# Side-chain substitutions in a nanobody against the acetolactate synthase small subunit

A site that combines a strand edge, a helix and a loop asks a binder to satisfy exposed backbone groups while fitting a mixture of polar and hydrophobic side chains. The acetolactate synthase small subunit from Lactobacillales posed this problem to a 125-residue nanobody. All structures and binding changes described here were computed, not measured.

Target sequence, possibly one domain of the protein: MLRLIQTKVVNKPGVLNRITQVILKPQYNIDTLTLTGTEDYDVSMITVGISFQNLAEAELLTKQLEKQVDVISATDITEKRFGKY

Starting nanobody: QVQLQESGGGLVQAGGSLRLSCAASGRIYPNMLMGWYRQAPGKEREFVATIVTEVLKLYADSVKGRFTISRDNAKNTVYLQMNSLKPEDTAVYYCAASDNFIIRRKGIEVEYDYWGQGTQVTVSS

In silico complex, binder last:
Amino acid sequence: MLRLIQTKVVNKPGVLNRITQVILKPQYNIDTLTLTGTEDYDVSMITVGISFQNLAEAELLTKQLEKQVDVISATDITEKRFGKY
Amino acid sequence: QVQLQESGGGLVQAGGSLRLSCAASGRIYPNMLMGWYRQAPGKEREFVATIVTEVLKLYADSVKGRFTISRDNAKNTVYLQMNSLKPEDTAVYYCAASDNFIIRRKGIEVEYDYWGQGTQVTVSS
Repeated sequence: MLRLIQTKVVNKPGVLNRITQVILKPQYNIDTLTLTGTEDYDVSMITVGISFQNLAEAELLTKQLEKQVDVISATDITEKRFGKY
Repeated sequence: QVQLQESGGGLVQAGGSLRLSCAASGRIYPNMLMGWYRQAPGKEREFVATIVTEVLKLYADSVKGRFTISRDNAKNTVYLQMNSLKPEDTAVYYCAASDNFIIRRKGIEVEYDYWGQGTQVTVSS
């Protein structure tokens, strides 16, 4: 199953390398990788599309990404949930 | 605001090797995407290689196994090691860079913001 994991990062050298190493060391496939700036020059968004066997793997990797140096947050954004009812 | 300078081009016989360098200067962005393109006379510019990170590198099928991209972050320099060169590798080689990008499994969808002036590579038979 494909999941989109969005990381909010401090815009410093090495953060992209750390994120890709965390994903690729356990040999997950990267389907998409996007890097964009934000209105805060010091902050970038890095979004990664990854194929997982199950949701538990996605949750574990998301927590591992959140713990990396210069990662402010990591969130699984695959499902667009709004406060609509 | 980023300036790219290629070097290392030249004339080489088929089967030989060359190493291209691309030095980046000016306003250097963290986590900048860098890569190589080439253009032969009368042909469209084509993708050669890109380095996203040390563990994520992409190559055109025509150069896989022969070319290796690498980066020295301390020097803000990207290298292209070209081995087993063929006459069809003859082209002007361009360095390109961007601070915003999308990479998909099949390739790179990037509008590169910065380009070097190119370096000529000529492979004689």

Residues are numbered sequentially along each chain, without an antibody numbering scheme. Initially, the binder's CDR1 lay against the target loop at Asn11 to Pro13, CDR2 against the helix at Leu16 to Leu24, and CDR3 along the strand at Asp31 to Gly37. Each variant was made from, and compared with, the best design so far, termed the baseline.

## P30H and I102V

The P30H/I102V variant was predicted to be a weaker binder than the baseline. In CDR1, His30 retained proline's contacts with target Lys12 and Pro13 but lost Asn11, while binder Arg27 gained target Tyr41. In CDR3, Val102 met target Thr34 as isoleucine had. Poorer loop fit was one possible cause.

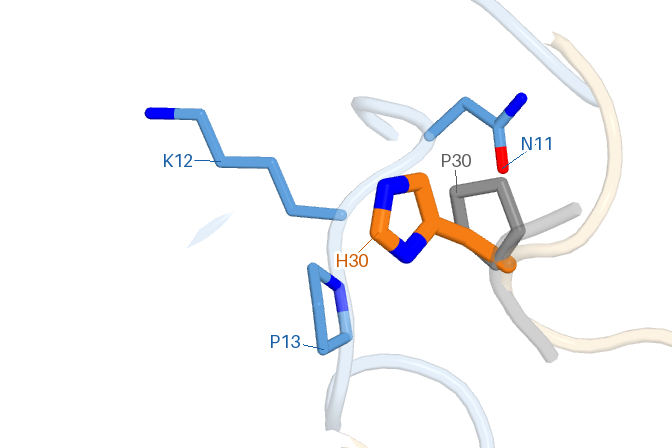
P30H beside target Asn11, Lys12 and Pro13, with the old side chain gray, the new one orange and target residues blue. These views use one predicted model apiece and draw its polar contacts as dashes; the description keeps to bonds found in a majority of the models.

## F101Y and I103L

The modelled affinity conferred by F101Y and I103L trailed that of the baseline. Both CDR3 residues kept their backbone hydrogen bonds, Tyr101 still covered target Leu33 and Leu35, and Leu103 added contact with that same Leu33. Binder Asn31 lost its bond to the target Leu16 backbone, but the contacts offered no clear explanation.

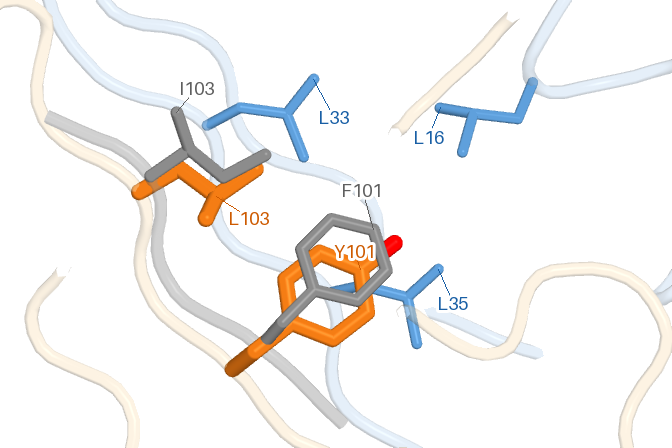
F101Y and I103L with target Leu16, Leu33 and Leu35.

## Y29I and R105H

In the presence of Y29I and R105H, predicted binding appeared diminished. Binder His105 kept the backbone bond to target Asp31 but lost arginine's salt bridge, as expected of a largely neutral side chain. This may have outweighed new contacts from binder Ile29 to target Tyr41 and binder Arg104 to target Thr32.

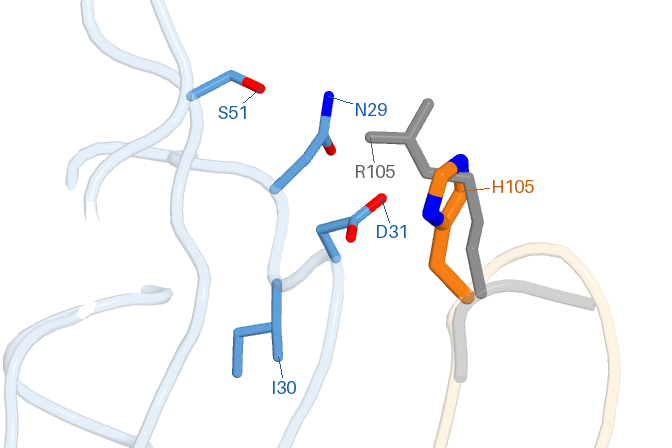
R105H near target Asn29, Ile30 and Asp31.

## T53S and F101V

T53S with F101V was predicted to disfavor complex formation. In CDR2, Ser53 preserved the hydrogen bond to target Thr20 but, lacking threonine's methyl group, lost Leu16. Binder Val101 kept its backbone bond but gave up the ring's packing against target Leu33 and Leu35. Either loss of hydrophobic contact could have contributed.

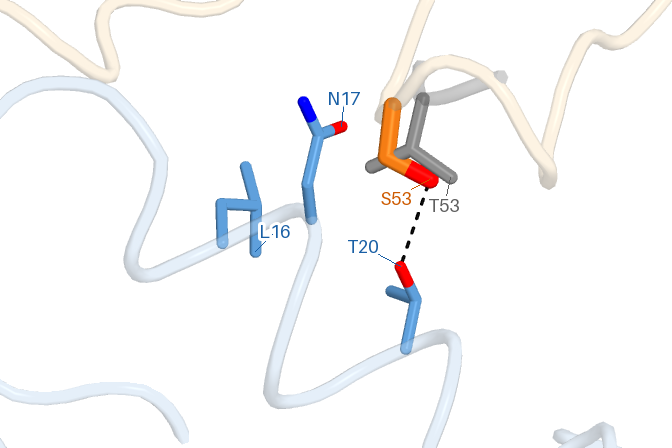
T53S with target Leu16, Asn17 and Thr20.

## I102T

The I102T variant was computed to be a stronger binder and became the baseline. Binder Ile102 had merely rested against target Thr34, whereas Thr102 formed a hydrogen bond with it, and binder Arg104 gained contact with target Thr32. Threonine probably suited this polar neighbor by supplying a hydroxyl while retaining the β-branching that strands favor.

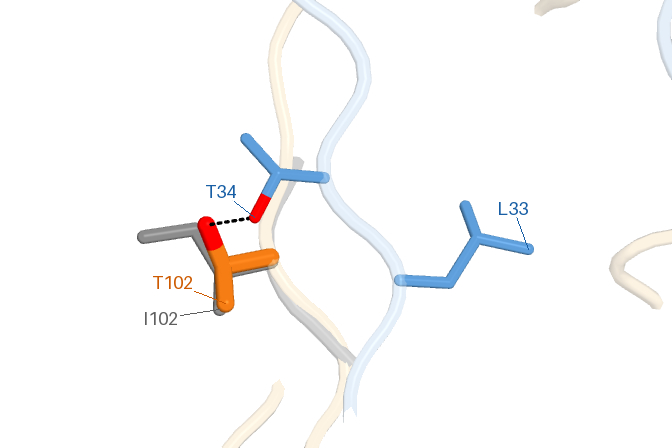
I102T beside target Leu33 and Thr34.

## N31R and V55Y

The predicted affinity with N31R and V55Y fell far below the baseline's. Binder Asn31 had bonded to the backbone of target Lys12 and Leu16, whereas the longer arginine reached Asn11, Leu35 and Ser44. Binder Tyr55 kept target Gln21 but traded Thr20 and Leu24 for Asn17. Both replacements may have been too large for the original fit.

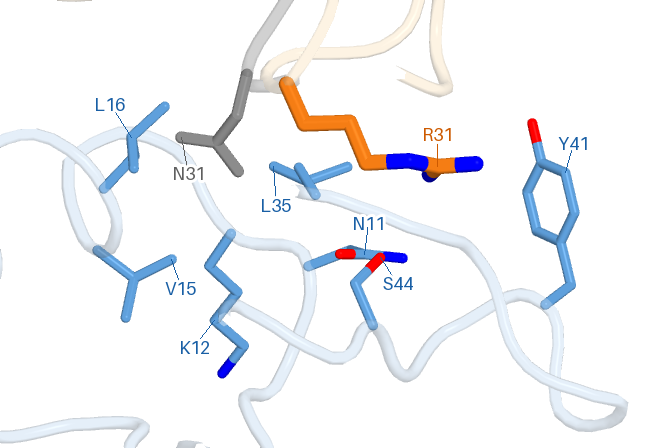
N31R among target Asn11, Lys12, Leu16, Leu35 and Ser44.

## V52L

With V52L, modelled binding appeared greatly diminished. Val52 in CDR2 had only grazed target Leu16, while leucine pressed against both Leu16 and Leu33. However, binder Val55 lost target Thr20, and binder Asn100 exchanged its bond to target Gly37 for contact with Thr36. The added bulk plausibly displaced other parts of the interface.

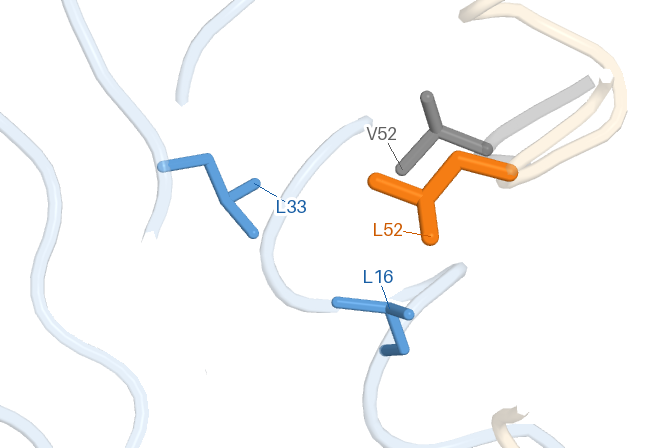
V52L with target Leu16 and Leu33.

## N100F and F101L

N100F with F101L was predicted to strongly disfavor complex formation. The substitutions removed the binder amide that bonded to the target Gly37 backbone and the ring that covered target Leu33 and Leu35. The variant could not be placed reliably, so its new contacts were unknown.

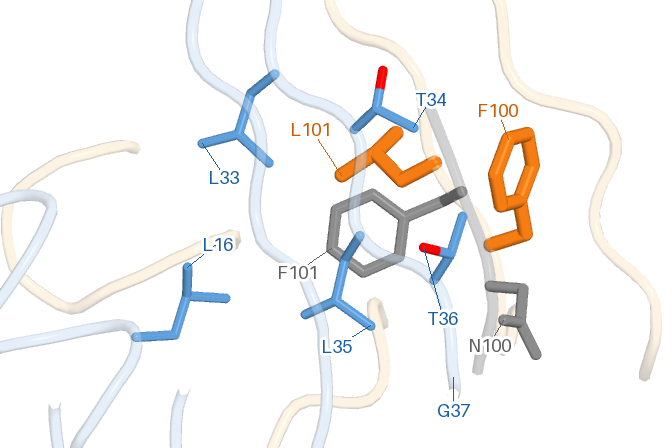
N100F and F101L with target Leu16 and Leu33 to Gly37.

## V55T and F101T

The V55T/F101T variant was expected to be a far weaker binder than the baseline. No dependable bound arrangement emerged. Binder Val55 had touched target Leu24, and binder Phe101 target Leu33 and Leu35, so polar threonines may have been poor partners for these leucines.

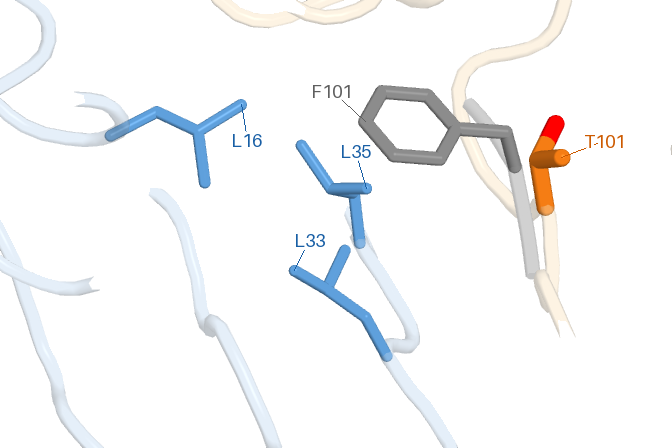
F101T with target Leu16, Leu33 and Leu35.

## T53S and F101A

The computed affinity conferred by T53S and F101A trailed the baseline's. Binder Ser53 again lost target Leu16, Ala101 retained only its backbone bond to target Leu35, and binder Asn100 lost its bond to target Gly37. New packing by binder Val52 against target Leu16 and Leu33 apparently did not compensate.

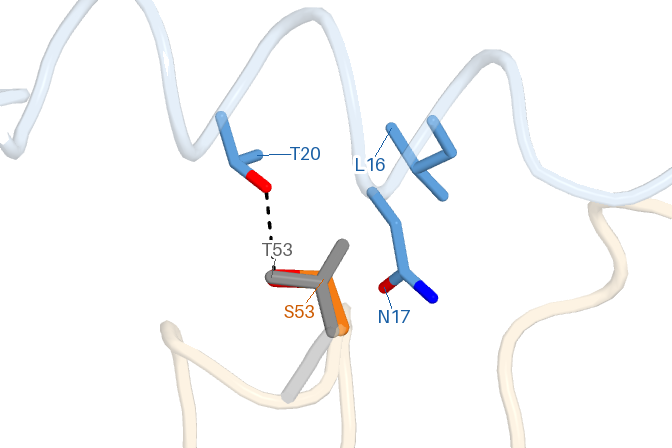
T53S beside target Leu16, Asn17 and Thr20.

## V55L and F101A

In the presence of V55L and F101A, predicted binding appeared sharply diminished. Binder Leu55 kept target Gln21 but lost Thr20 and Leu24, and binder Ala101 again lacked the ring's packing. Although contacts formed elsewhere, loosening the fit at both helix and strand may explain the size of the decline.

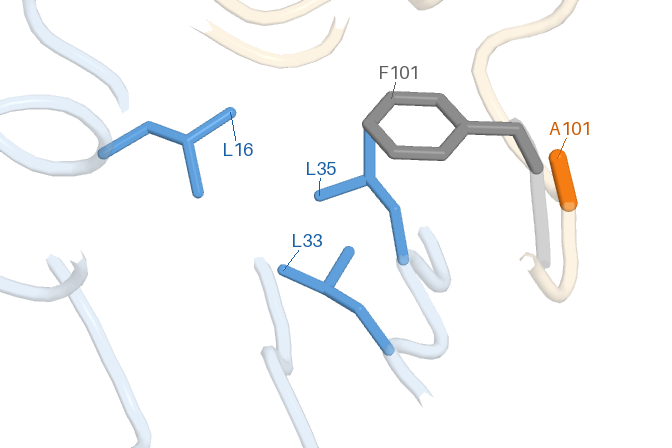
F101A with target Leu16, Leu33 and Leu35.

## V52S and T102N

V52S with T102N was computed to heavily disfavor complex formation. The binder's placement was too uncertain to assign contacts. Serine put a polar group where valine had bordered target Leu16, and asparagine may not have reproduced threonine's bond to target Thr34.

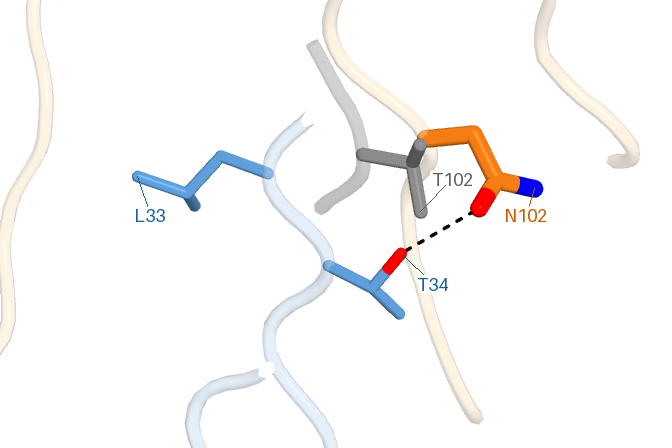
T102N beside target Leu33 and Thr34.

## P30H and N100H

The P30H/N100H variant was predicted to be a much weaker binder than the baseline. Binder His30 retained all of proline's loop partners, whereas His100 lost the bond to the target Gly37 backbone and only brushed Leu35. This pointed toward position 100, although neither substitution was isolated.

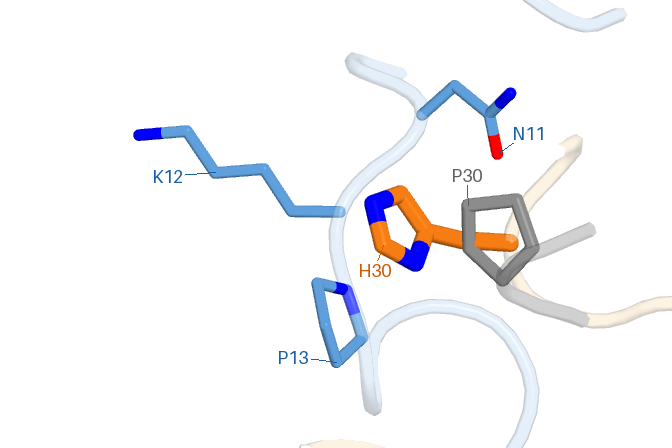
P30H with target Asn11, Lys12 and Pro13.

## T53L and N100M

The modelled affinity with T53L and N100M lagged far behind the baseline's. No trustworthy complex was obtained. Both substitutions replaced small hydrogen-bonding side chains with larger hydrophobic ones, presumably sacrificing the bonds to target Thr20 and Gly37.

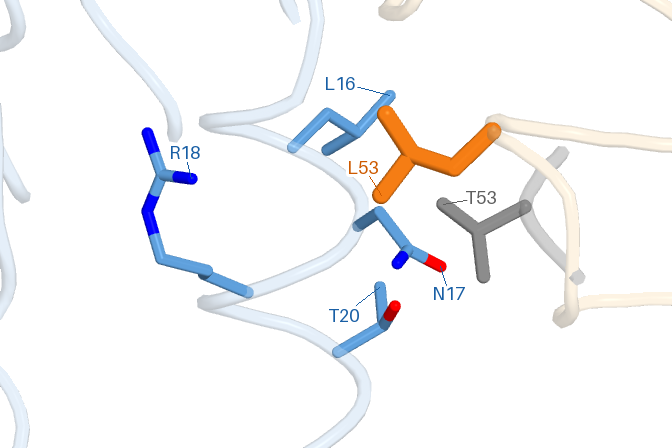
T53L, laid onto the earlier design's pose, with target Leu16, Asn17, Arg18 and Thr20.

## T53S and I108V

With T53S and I108V, predicted binding appeared enhanced, and both entered the baseline. Binder Ser53 kept its bond to target Thr20 and released Leu16, which binder Val52 now engaged, while binder Glu54 gained target Asn17. Position 108 in CDR3 made no lasting contact before or after. Serine may have let CDR2 settle against the helix, suggesting that the earlier T53S variants suffered mainly from losing Phe101.

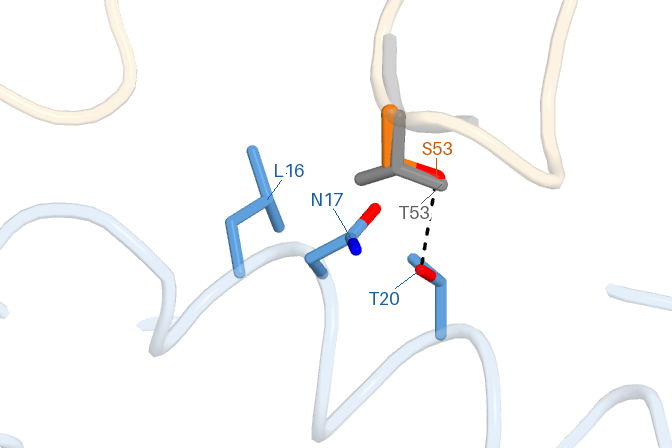
T53S near target Leu16, Asn17 and Thr20.

## P30V and R105K

P30V with R105K was expected to disfavor complex formation. Binder Lys105 preserved arginine's contacts with target Asp31, including the salt bridge, but binder Val30 lost target Asn11. The loss of proline's rigid ring was therefore a plausible cause, though lysine could not be excluded.

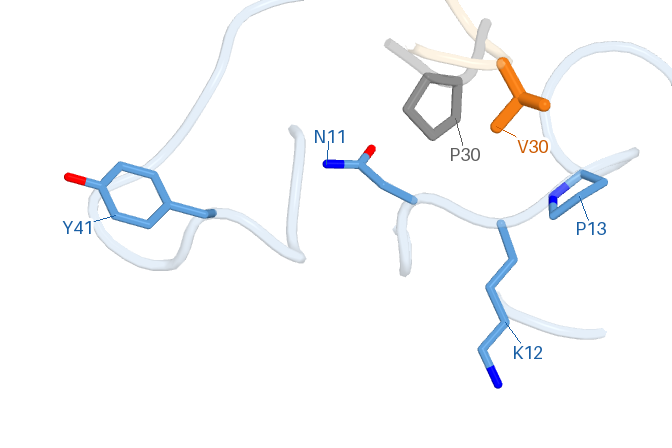
P30V with target Asn11, Lys12, Pro13 and Tyr41.

## P30G and L56I

The P30G/L56I variant was modelled as a weaker binder than the baseline. Binder Gly30 retained only a glancing contact with target Pro13, and binder Val52 lost target Leu16. In CDR2, Ile56 met target Thr20 and Leu24 more firmly than leucine had, but glycine's flexibility and missing side chain may have outweighed this and other gains.

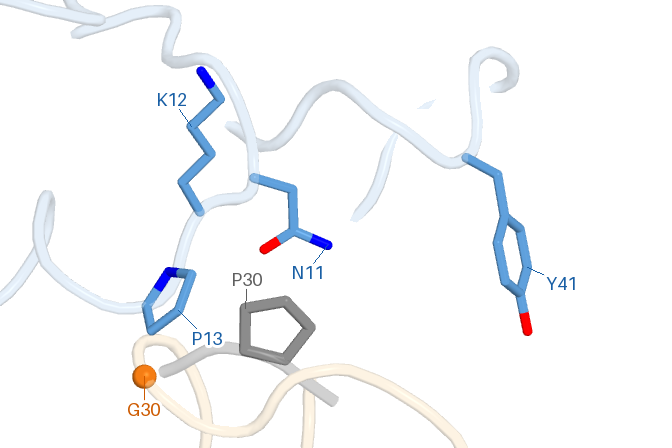
P30G with target Asn11, Lys12, Pro13 and Tyr41.

## D99V and N100D

The predicted affinity conferred by D99V and N100D exceeded the baseline's, and both were kept. By this stage binder Asn100 only rested against target Thr36. Asp100 retained that contact and restored the bond to the target Gly37 backbone, consistent with a carboxylate being a good acceptor. Binder position 99 still only skimmed target Leu35, although removing its charge may also have mattered.

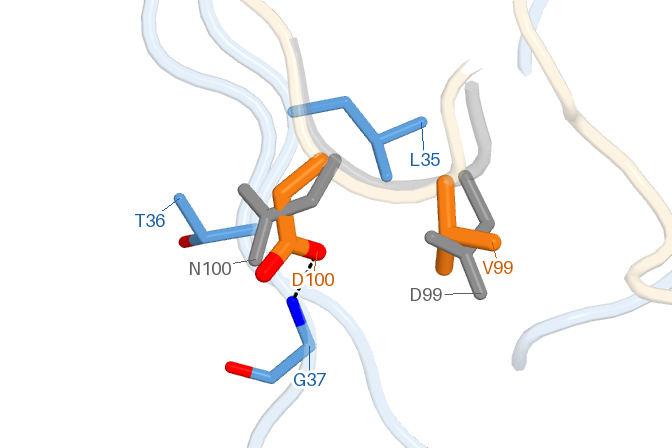
D99V and N100D with target Leu35, Thr36 and Gly37.

## The design carrying T53S, D99V, N100D, I102T and I108V

The best design combined these five substitutions. It had a confidently modelled interface and was predicted to bind far better than the starting nanobody.

Final sequence: QVQLQESGGGLVQAGGSLRLSCAASGRIYPNMLMGWYRQAPGKEREFVATIVSEVLKLYADSVKGRFTISRDNAKNTVYLQMNSLKPEDTAVYYCAASVDFTIRRKGVEVEYDYWGQGTQVTVSS

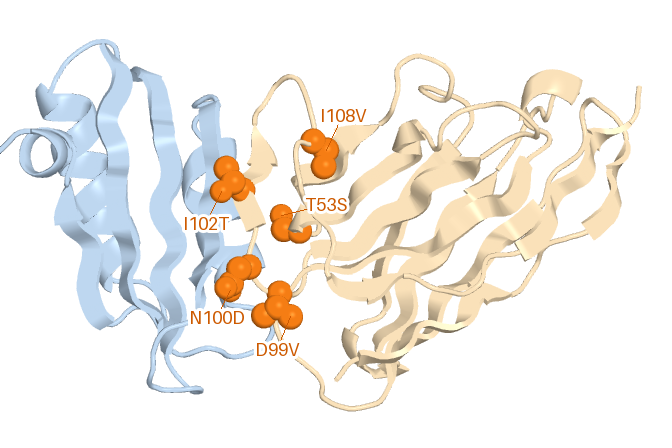
The final complex, with the target pale blue, the binder pale orange and the substituted side chains as orange spheres.

Along the target strand, the predictions favored a CDR3 whose positions 101, 103 and 105 paired with the backbone of target Leu35, Leu33 and Asp31. The preferred binder side chains matched their neighbors: phenylalanine at 101 over the leucines, threonine at 102 beside target Thr34, and a small acceptor such as aspartate at 100 near target Gly37. Binder Arg105 was retained, although its salt bridge was absent from the final model.

At the helix, the predictions favored compact binder residues, with valines at 52 and 55 and a small hydroxyl-bearing side chain at 53 for target Thr20. At the loop, they favored binder Pro30 and Asn31. They argued directly against enlarging Val52 to leucine and, through paired substitutions only, against replacing Pro30 or Phe101 or adding bulk at 31, 53, 55 or 100. Extra packing did not reliably improve predicted binding when existing contacts were lost in exchange.